The target is an HxlR-type helix-turn-helix domain protein. Its site is largely helical, bordered by strands and loops, and the binder is an antibody Fv with a heavy chain (HC) and a light chain (LC), each numbered sequentially.

Target sequence: MKKTKLSSTNQVNKTYLEDVCMGAYALGIIGSRWKFSIFFYLKDRPMRFSELKQSVQGITERMLALNLTEMERDKLLTRTVFAEVPVRVVYELTPIGMALTPVWDQLGNWGMQHKDIVSEDESKSM

Starting design: VH: QVQLVQSGAEVKKPGSSVKVSCKASGGTSEDDFVHWVRQAPGQGLEWMGEILPEYGITDYNQRFKGRVTITADESTSTAYMELSSLRSEDTAVYYCARDNLGRGSIAIPIWGQGTLVTVSS VL: DIVMTQTPLSLSVTPGQPASISCRSSQSLLYDNYRNFLHWYLQKPGQSPQLLIYEASNLFSGVPDRFSGSGSGTDFTLKISRVEAEDVGVYYCMQSFGDALTFGQGTKLEIK

This is the structural model for those sequences.
Amino acid sequence: MKKTKLSSTNQVNKTYLEDVCMGAYALGIIGSRWKFSIFFYLKDRPMRFSELKQSVQGITERMLALNLTEMERDKLLTRTVFAEVPVRVVYELTPIGMALTPVWDQLGNWGMQHKDIVSEDESKSM
Amino acid sequence: QVQLVQSGAEVKKPGSSVKVSCKASGGTSEDDFVHWVRQAPGQGLEWMGEILPEYGITDYNQRFKGRVTITADESTSTAYMELSSLRSEDTAVYYCARDNLGRGSIAIPIWGQGTLVTVSS
Amino acid sequence: DIVMTQTPLSLSVTPGQPASISCRSSQSLLYDNYRNFLHWYLQKPGQSPQLLIYEASNLFSGVPDRFSGSGSGTDFTLKISRVEAEDVGVYYCMQSFGDALTFGQGTKLEIK
Repeated sequence: MKKTKLSSTNQVNKTYLEDVCMGAYALGIIGSRWKFSIFFYLKDRPMRFSELKQSVQGITERMLALNLTEMERDKLLTRTVFAEVPVRVVYELTPIGMALTPVWDQLGNWGMQHKDIVSEDESKSM
Repeated sequence: QVQLVQSGAEVKKPGSSVKVSCKASGGTSEDDFVHWVRQAPGQGLEWMGEILPEYGITDYNQRFKGRVTITADESTSTAYMELSSLRSEDTAVYYCARDNLGRGSIAIPIWGQGTLVTVSS
Repeated sequence: DIVMTQTPLSLSVTPGQPASISCRSSQSLLYDNYRNFLHWYLQKPGQSPQLLIYEASNLFSGVPDRFSGSGSGTDFTLKISRVEAEDVGVYYCMQSFGDALTFGQGTKLEIK
């Protein structure tokens, strides 16, 4: 059995919630503002790091690298290295990563409905 | 376990350039950023820029734009920082630093020993 | 650039007593709902900086557990429960959230 030191209270709380609720588990996997944007471009085709950096507005190289590493760890995408000059590295969604498409669509639909409600209430209060 | 060994101390005249090397041992990945940070005598730490070596992607602190060039040679696991048009204010210890083999540079646990560059007439 | 402000800039502490250092950022460093891209370093005299705490509260491997970090968003604190002679040096906070990495001004810790 591998013994692993827990690094913070936040990590312990995250693990507990993910054990008792599959919705909480899923949010732990996809709950980053950048992962939807990365998914948005990768769902259409495999992409290189530089292409993703150019496409995802406002992301830093460090945040892109972090998110791609997390998504690879969570098996949402694969990273393939082609031995060329210069080396070509390509990121591609896995089947389970691609299966998030209807989930993201529904989340987006709910978000639009909620935004309309909040904006309408603010207008009426004027 | 990654270790960073930097080139030796240098004494330079104003207006010249310096190029500091940083050799890594113990492995690299394409998601490992190499950072350059300097420290003037008695002063704090100042980030100069970064490179993601396998892609050649660089980003520089705006204060040094035009004077700093960061490069890397993947075949030798060595990164370089070149600072041109040196002034006496550039006298500092120059550090390279990088990720501890994790992807994405969130923190910088691995630092070289530092390279003293002295700029004097 | 994100401005990092440390207080105090200097501490003189009797051995065995606690110490506390504050770091404030000009912008929130909260990346997702729980991770903050704020890190703490110690630079002992004549040495390279060494990582103590990463992502606000995670103790780096090999660092004594008398060191702890707390805070979120813009306000962060490093605590030493019992200061020892080996803790002498300059403490820096650093953020990796923005385009440029920036450090606090440093807090020099000395033994009384």

At the outset, HC covers target Phe49, Glu61, Arg62 and Val89, while LC meets Arg62, the nonpolar Trp34, Met63 and Leu66, and the acidic Glu70. All structures and effects on binding here are computed estimates, untested by experiment. Each round alters the template, meaning the best design so far.

Problem: What does HC F33R with LC F97Y do to the starting design?

Solution: The variant ranks lower and is set aside. HC Phe33 rests against target Glu61 and Arg62, whereas LC Phe97 only grazes target Arg33 and Met63. The variant cannot be placed reliably, so its contacts are unknown. An arginine beside Arg62 may replace ring packing with repulsion.

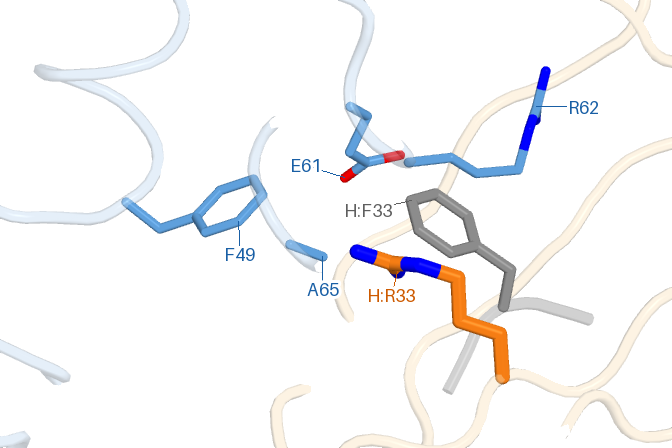
HC F33R is shown with the old side chain gray, the new one orange, and target Phe49, Glu61, Arg62 and Ala65 blue. The close-ups each come from a single predicted structure, whose polar contacts are dashed; the description keeps to bonds found in a majority of the models.

Problem: How does HC E30D/F33Y/Y55F with LC D32P fare?

Solution: It ranks far lower, with no dependable pose, and the template stays. HC Glu30 and LC Asp32 make only marginal contact, but HC Phe33 lies on target Glu61 and Arg62, and HC Tyr55 on Phe49 and Val89. One ring gains a hydroxyl, the other loses one, and proline constrains a loop. Any of these could be responsible.

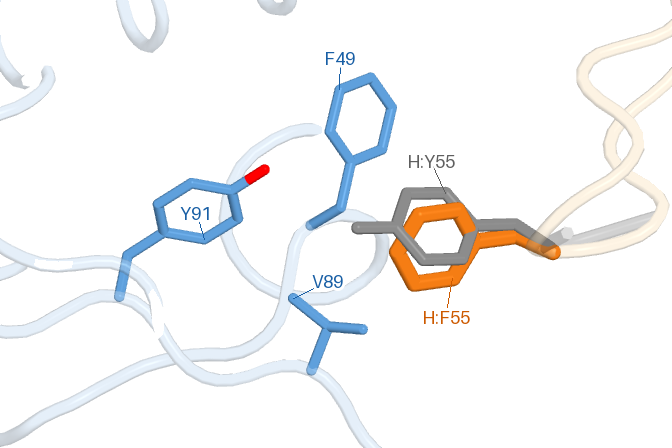
HC Y55F is overlaid on the template's pose beside target Phe49, Val89 and Tyr91.

Problem: What follows from HC E50Y/L52E?

Solution: This pair also ranks far lower and is dropped. In the template, HC Glu50 forms a salt bridge with target Arg62, and HC Leu52 leans on Phe49. The new arrangement is uncertain, but losing the charge pair and offering a carboxylate to an aromatic ring are both plausible costs.

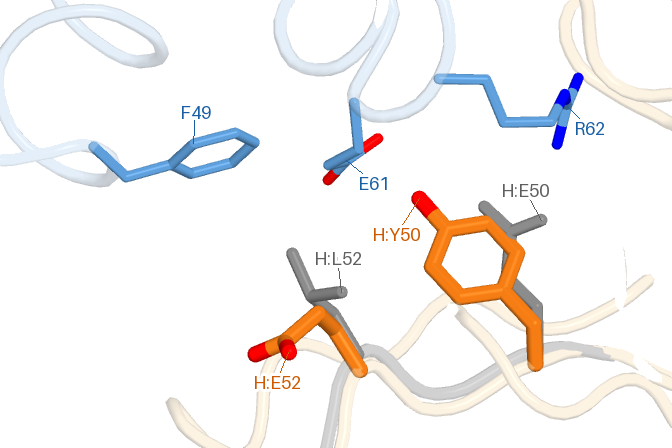
HC E50Y/L52E is overlaid on the template's pose with target Phe49, Glu61 and Arg62.

Problem: Where does HC E50D/D59E/R103E with LC Y34N lead?

Solution: The modelled interface improves, and this becomes the template. HC Asp50 keeps the bridge to target Arg62, and HC positions 50 and 59 both remain close to the like-charged Glu61. HC position 103 has no stable contact before or after. LC Asn34 gives up the tyrosine's packing on target Lys14, HC Ile106 leaves Leu66, and LC Tyr31 loses its hydrogen bond to Ser32. These contacts do not explain the gain.

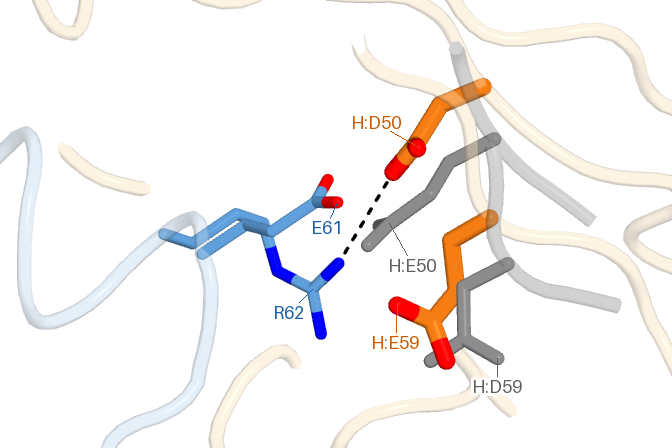
HC E50D/D59E appears with target Glu61 and Arg62.

Problem: What is the effect of HC F33Y/T58N/I106E?

Solution: The design ranks far below the template and is discarded. Beforehand, HC Phe33 covers target Glu61, Arg62 and Ala65, HC Ile106 presses on Arg62, and HC Thr58 just brushes Glu61. No trustworthy pose emerges afterward. Although glutamate might seem a natural partner for Arg62, both packing positions may need nonpolar surface.

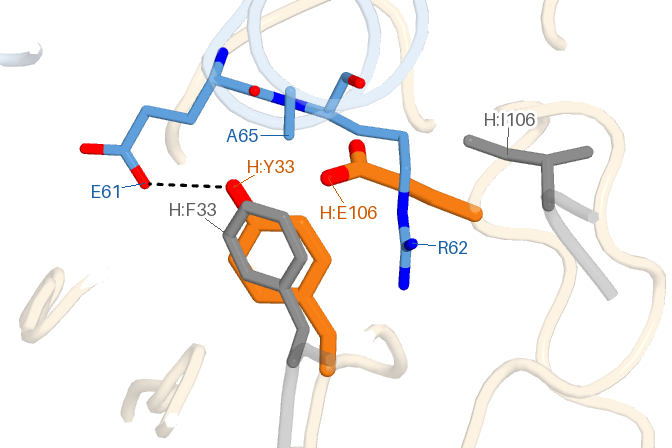
HC F33Y/I106E is drawn beside target Glu61, Arg62 and Ala65.

Problem: How does HC D50E/Y55H compare?

Solution: It ranks higher, and both substitutions carry forward. The restored HC Glu50, one methylene longer than aspartate, packs against target Arg62 as well as pairing with its charge. HC His55 preserves the tyrosine's contacts with Phe49 and Val89 and its hydrogen bond to Tyr91. Elsewhere, HC Glu54 gains a salt bridge to target Arg79, and LC Tyr31 regains Ser32. Either substitution could supply the benefit.

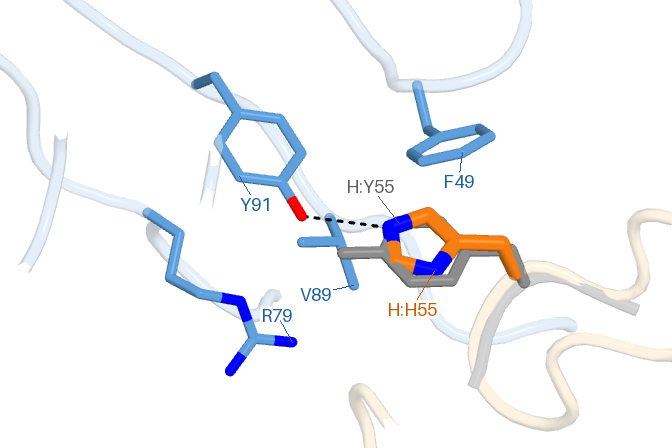
HC Y55H sits among target Phe49, Arg79, Val89 and Tyr91.

Problem: What happens with HC F33Y and LC D32E/F37Y/D99P?

Solution: The variant ranks far lower, leaving the template in place. Its pose is unresolved, so only the old contacts guide us. LC Asp32 hydrogen-bonds to target Ser32 and the Arg33 backbone, LC Phe37 lies against Met63 and Leu66, and the backbone of LC Asp99 bonds to Arg62. Proline may distort that backbone, and the new hydroxyls may be costly to bury. HC F33Y has now accompanied three large declines, though never alone.

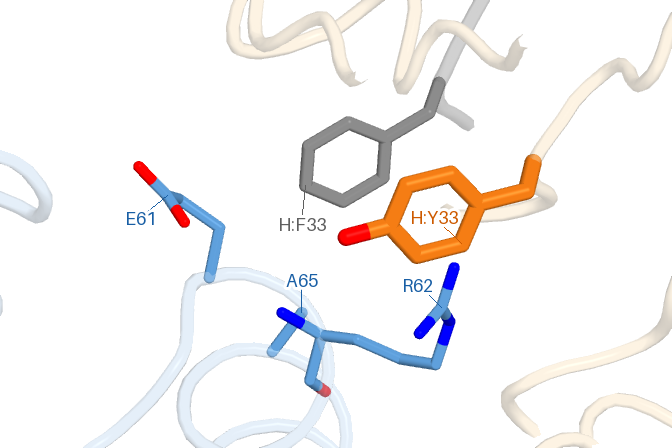
HC F33Y is shown against target Glu61, Arg62 and Ala65.

Problem: What do two lysines, HC L101K and LC Y31K, bring?

Solution: The modelled interface deteriorates, and neither is kept. HC Leu101 contacts target Arg62, Ala65 and Leu66, while its replacement reaches Thr69 instead. LC Lys31 still touches target Trp34, but loses the tyrosine's packing on Met63 and its hydrogen bonds to Ser32 and Asn67. It also puts positive charge near target Arg33. Lost contacts and repulsion probably both contribute.

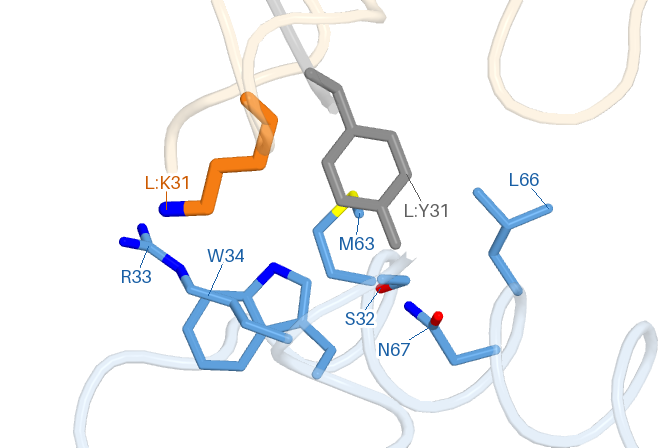
LC Y31K appears with target Ser32, Arg33, Trp34, Met63, Leu66 and Asn67.

Problem: How does the design respond to HC G104E with LC L30I?

Solution: It ranks lower, so the template stands. HC Gly104 skims target Leu66 and Thr69, glutamate there finds no lasting partner, and LC position 30 has none in either form. LC Tyr31, however, loses its hydrogen bond to target Ser32. A change in loop shape, from replacing a flexible glycine or altering the tyrosine's neighbour, is one possible cause.

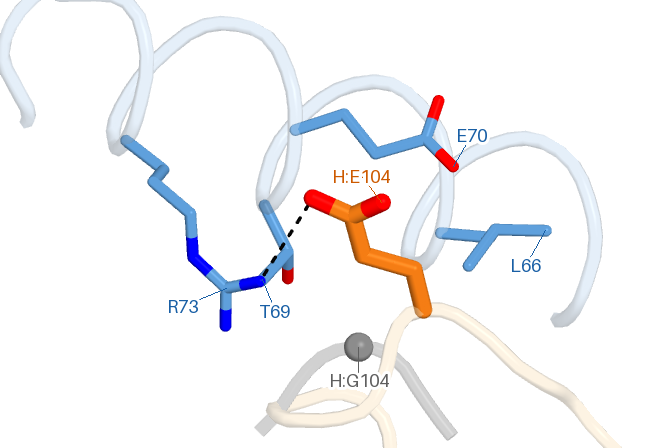
HC G104E is drawn with target Leu66, Thr69, Glu70 and Arg73.

Problem: What comes of HC E54I/I106L with LC D99E?

Solution: The modelled interface improves, giving a new template. Where HC Ile106 now only grazes target Arg62, leucine settles against Arg62, Met63 and Leu66, perhaps because it branches farther from the backbone. LC Glu99 keeps the backbone hydrogen bond to Arg62 and adds packing on Thr60. HC Ile54 forfeits the salt bridge to Arg79 and most contact with Val89. The added packing may outweigh those losses, but no substitution is isolated.

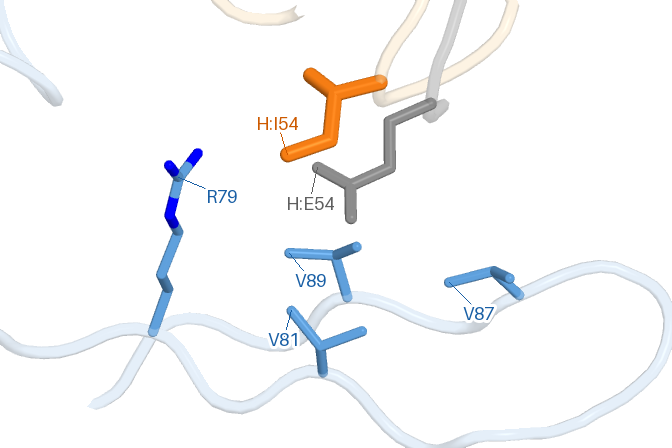
HC E54I is shown near target Arg79, Val81, Val87 and Val89.

Problem: Where does LC F97L/L101I rank?

Solution: It comes out about level, and the template is retained. LC Ile101 lies against target Arg62 just as leucine does. LC Leu97 makes only glancing contact with Met63, where phenylalanine packs, and HC Leu106 also loses Met63. Some loosening around this methionine appears tolerable.

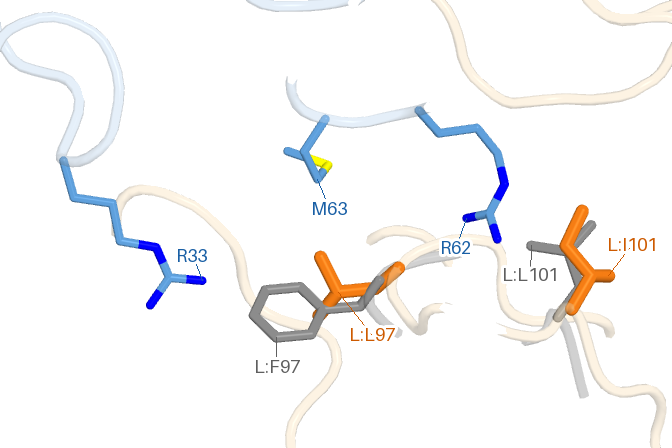
LC F97L/L101I appears beside target Arg33, Arg62 and Met63.

Problem: What results from HC T58I/E59F with LC R35Q?

Solution: The modelled interface deteriorates, and the substitutions are dropped. HC Phe59 removes a like charge near target Glu61 but hardly touches that residue, and HC Ile58 makes no stable contact. LC Gln35 loses the arginine's salt bridge to target Glu70, which is the likeliest cost.

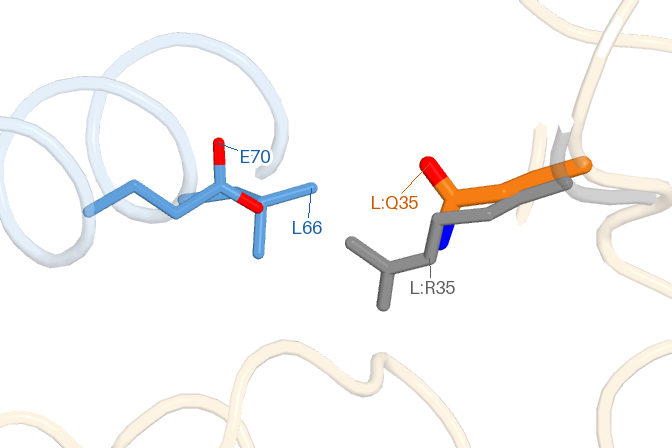
LC R35Q is drawn with target Leu66 and Glu70.

Problem: How does HC E50Y/L106R with LC R35H fare?

Solution: The modelled interface deteriorates sharply, and nothing carries forward. The salt bridges from HC Glu50 to target Arg62 and from LC Arg35 to Glu70 both vanish. HC Arg106 retains only Leu66 of the leucine's partners. Packing is also lost between HC Leu101 and Ala65, LC Phe37 and Leu66, and LC Phe97 and Met63, while LC Glu99 nears the like-charged Glu61. The disruption seems to spread across the central helix.

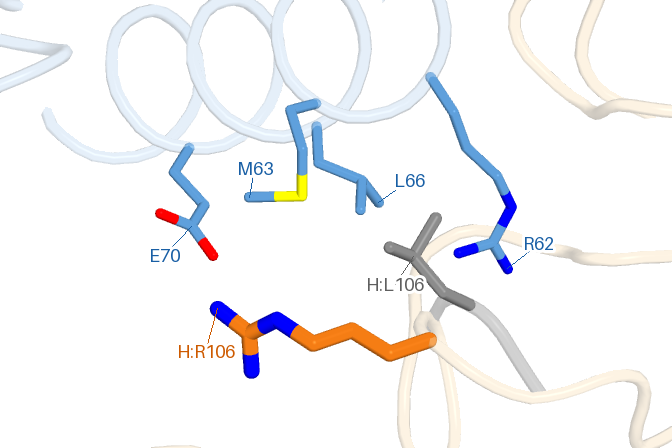
HC L106R is shown with target Arg62, Met63, Leu66 and Glu70.

Problem: What does HC I57S/E103Q with LC F97E do?

Solution: The ranking is essentially unchanged, and the template remains. HC Ser57 surrenders most of the isoleucine's packing on target Phe49 and Glu61, and HC position 103 still has no steady partner. LC Glu97 trades packing on Met63 for a salt bridge to target Arg33. Gain and loss may cancel, or each may matter little.

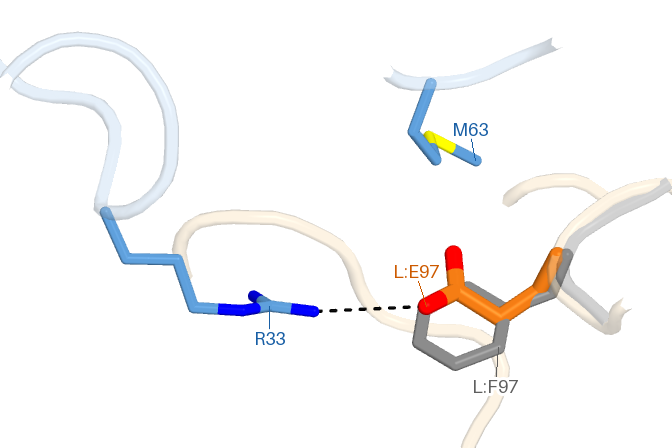
LC F97E appears with target Arg33 and Met63.

The best design is the template from round ten, carrying HC E54I/Y55H/D59E/R103E/I106L and LC Y34N/D99E. It ranks far higher than the start, and its interface is predicted with moderate confidence.

Final design: VH: QVQLVQSGAEVKKPGSSVKVSCKASGGTSEDDFVHWVRQAPGQGLEWMGEILPIHGITEYNQRFKGRVTITADESTSTAYMELSSLRSEDTAVYYCARDNLGEGSLAIPIWGQGTLVTVSS VL: DIVMTQTPLSLSVTPGQPASISCRSSQSLLYDNNRNFLHWYLQKPGQSPQLLIYEASNLFSGVPDRFSGSGSGTDFTLKISRVEAEDVGVYYCMQSFGEALTFGQGTKLEIK

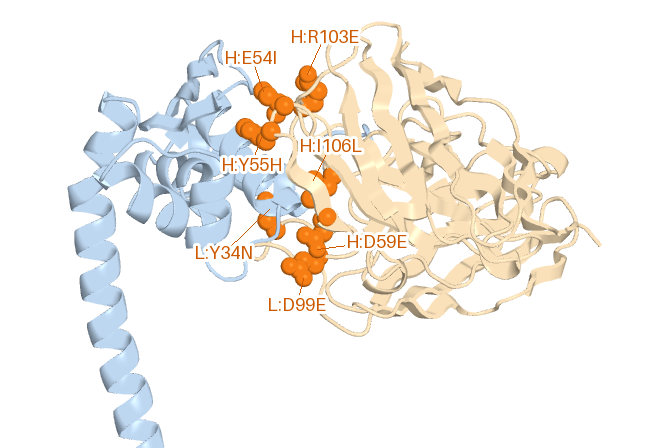
The whole final complex shows the target in pale blue and the binder in pale orange, with side chains that differ from the start as orange spheres.

What, then, does this target want? The predictions favor surrounding its Arg62 with an acid at HC 50, phenylalanine at HC 33, leucine at HC 106, an aliphatic side chain at LC 101, and backbone hydrogen bonds from LC 96, 98 and 99. They favor nonpolar cover for target Leu66 from HC Leu101 and LC Phe37, and a hydrogen-bonding ring at HC 55 beside target Phe49 and Tyr91. LC Tyr31 suits target Ser32, Trp34 and Asn67, and LC Arg35 complements Glu70, while LC 97 appears more permissive.

The predictions disfavor designs with tyrosine or arginine at HC 33, tyrosine at HC 50, charge at HC 101, 104 or 106, lysine at LC 31, or loss of LC Arg35. Because every round combines substitutions, each of these preferences remains an inference.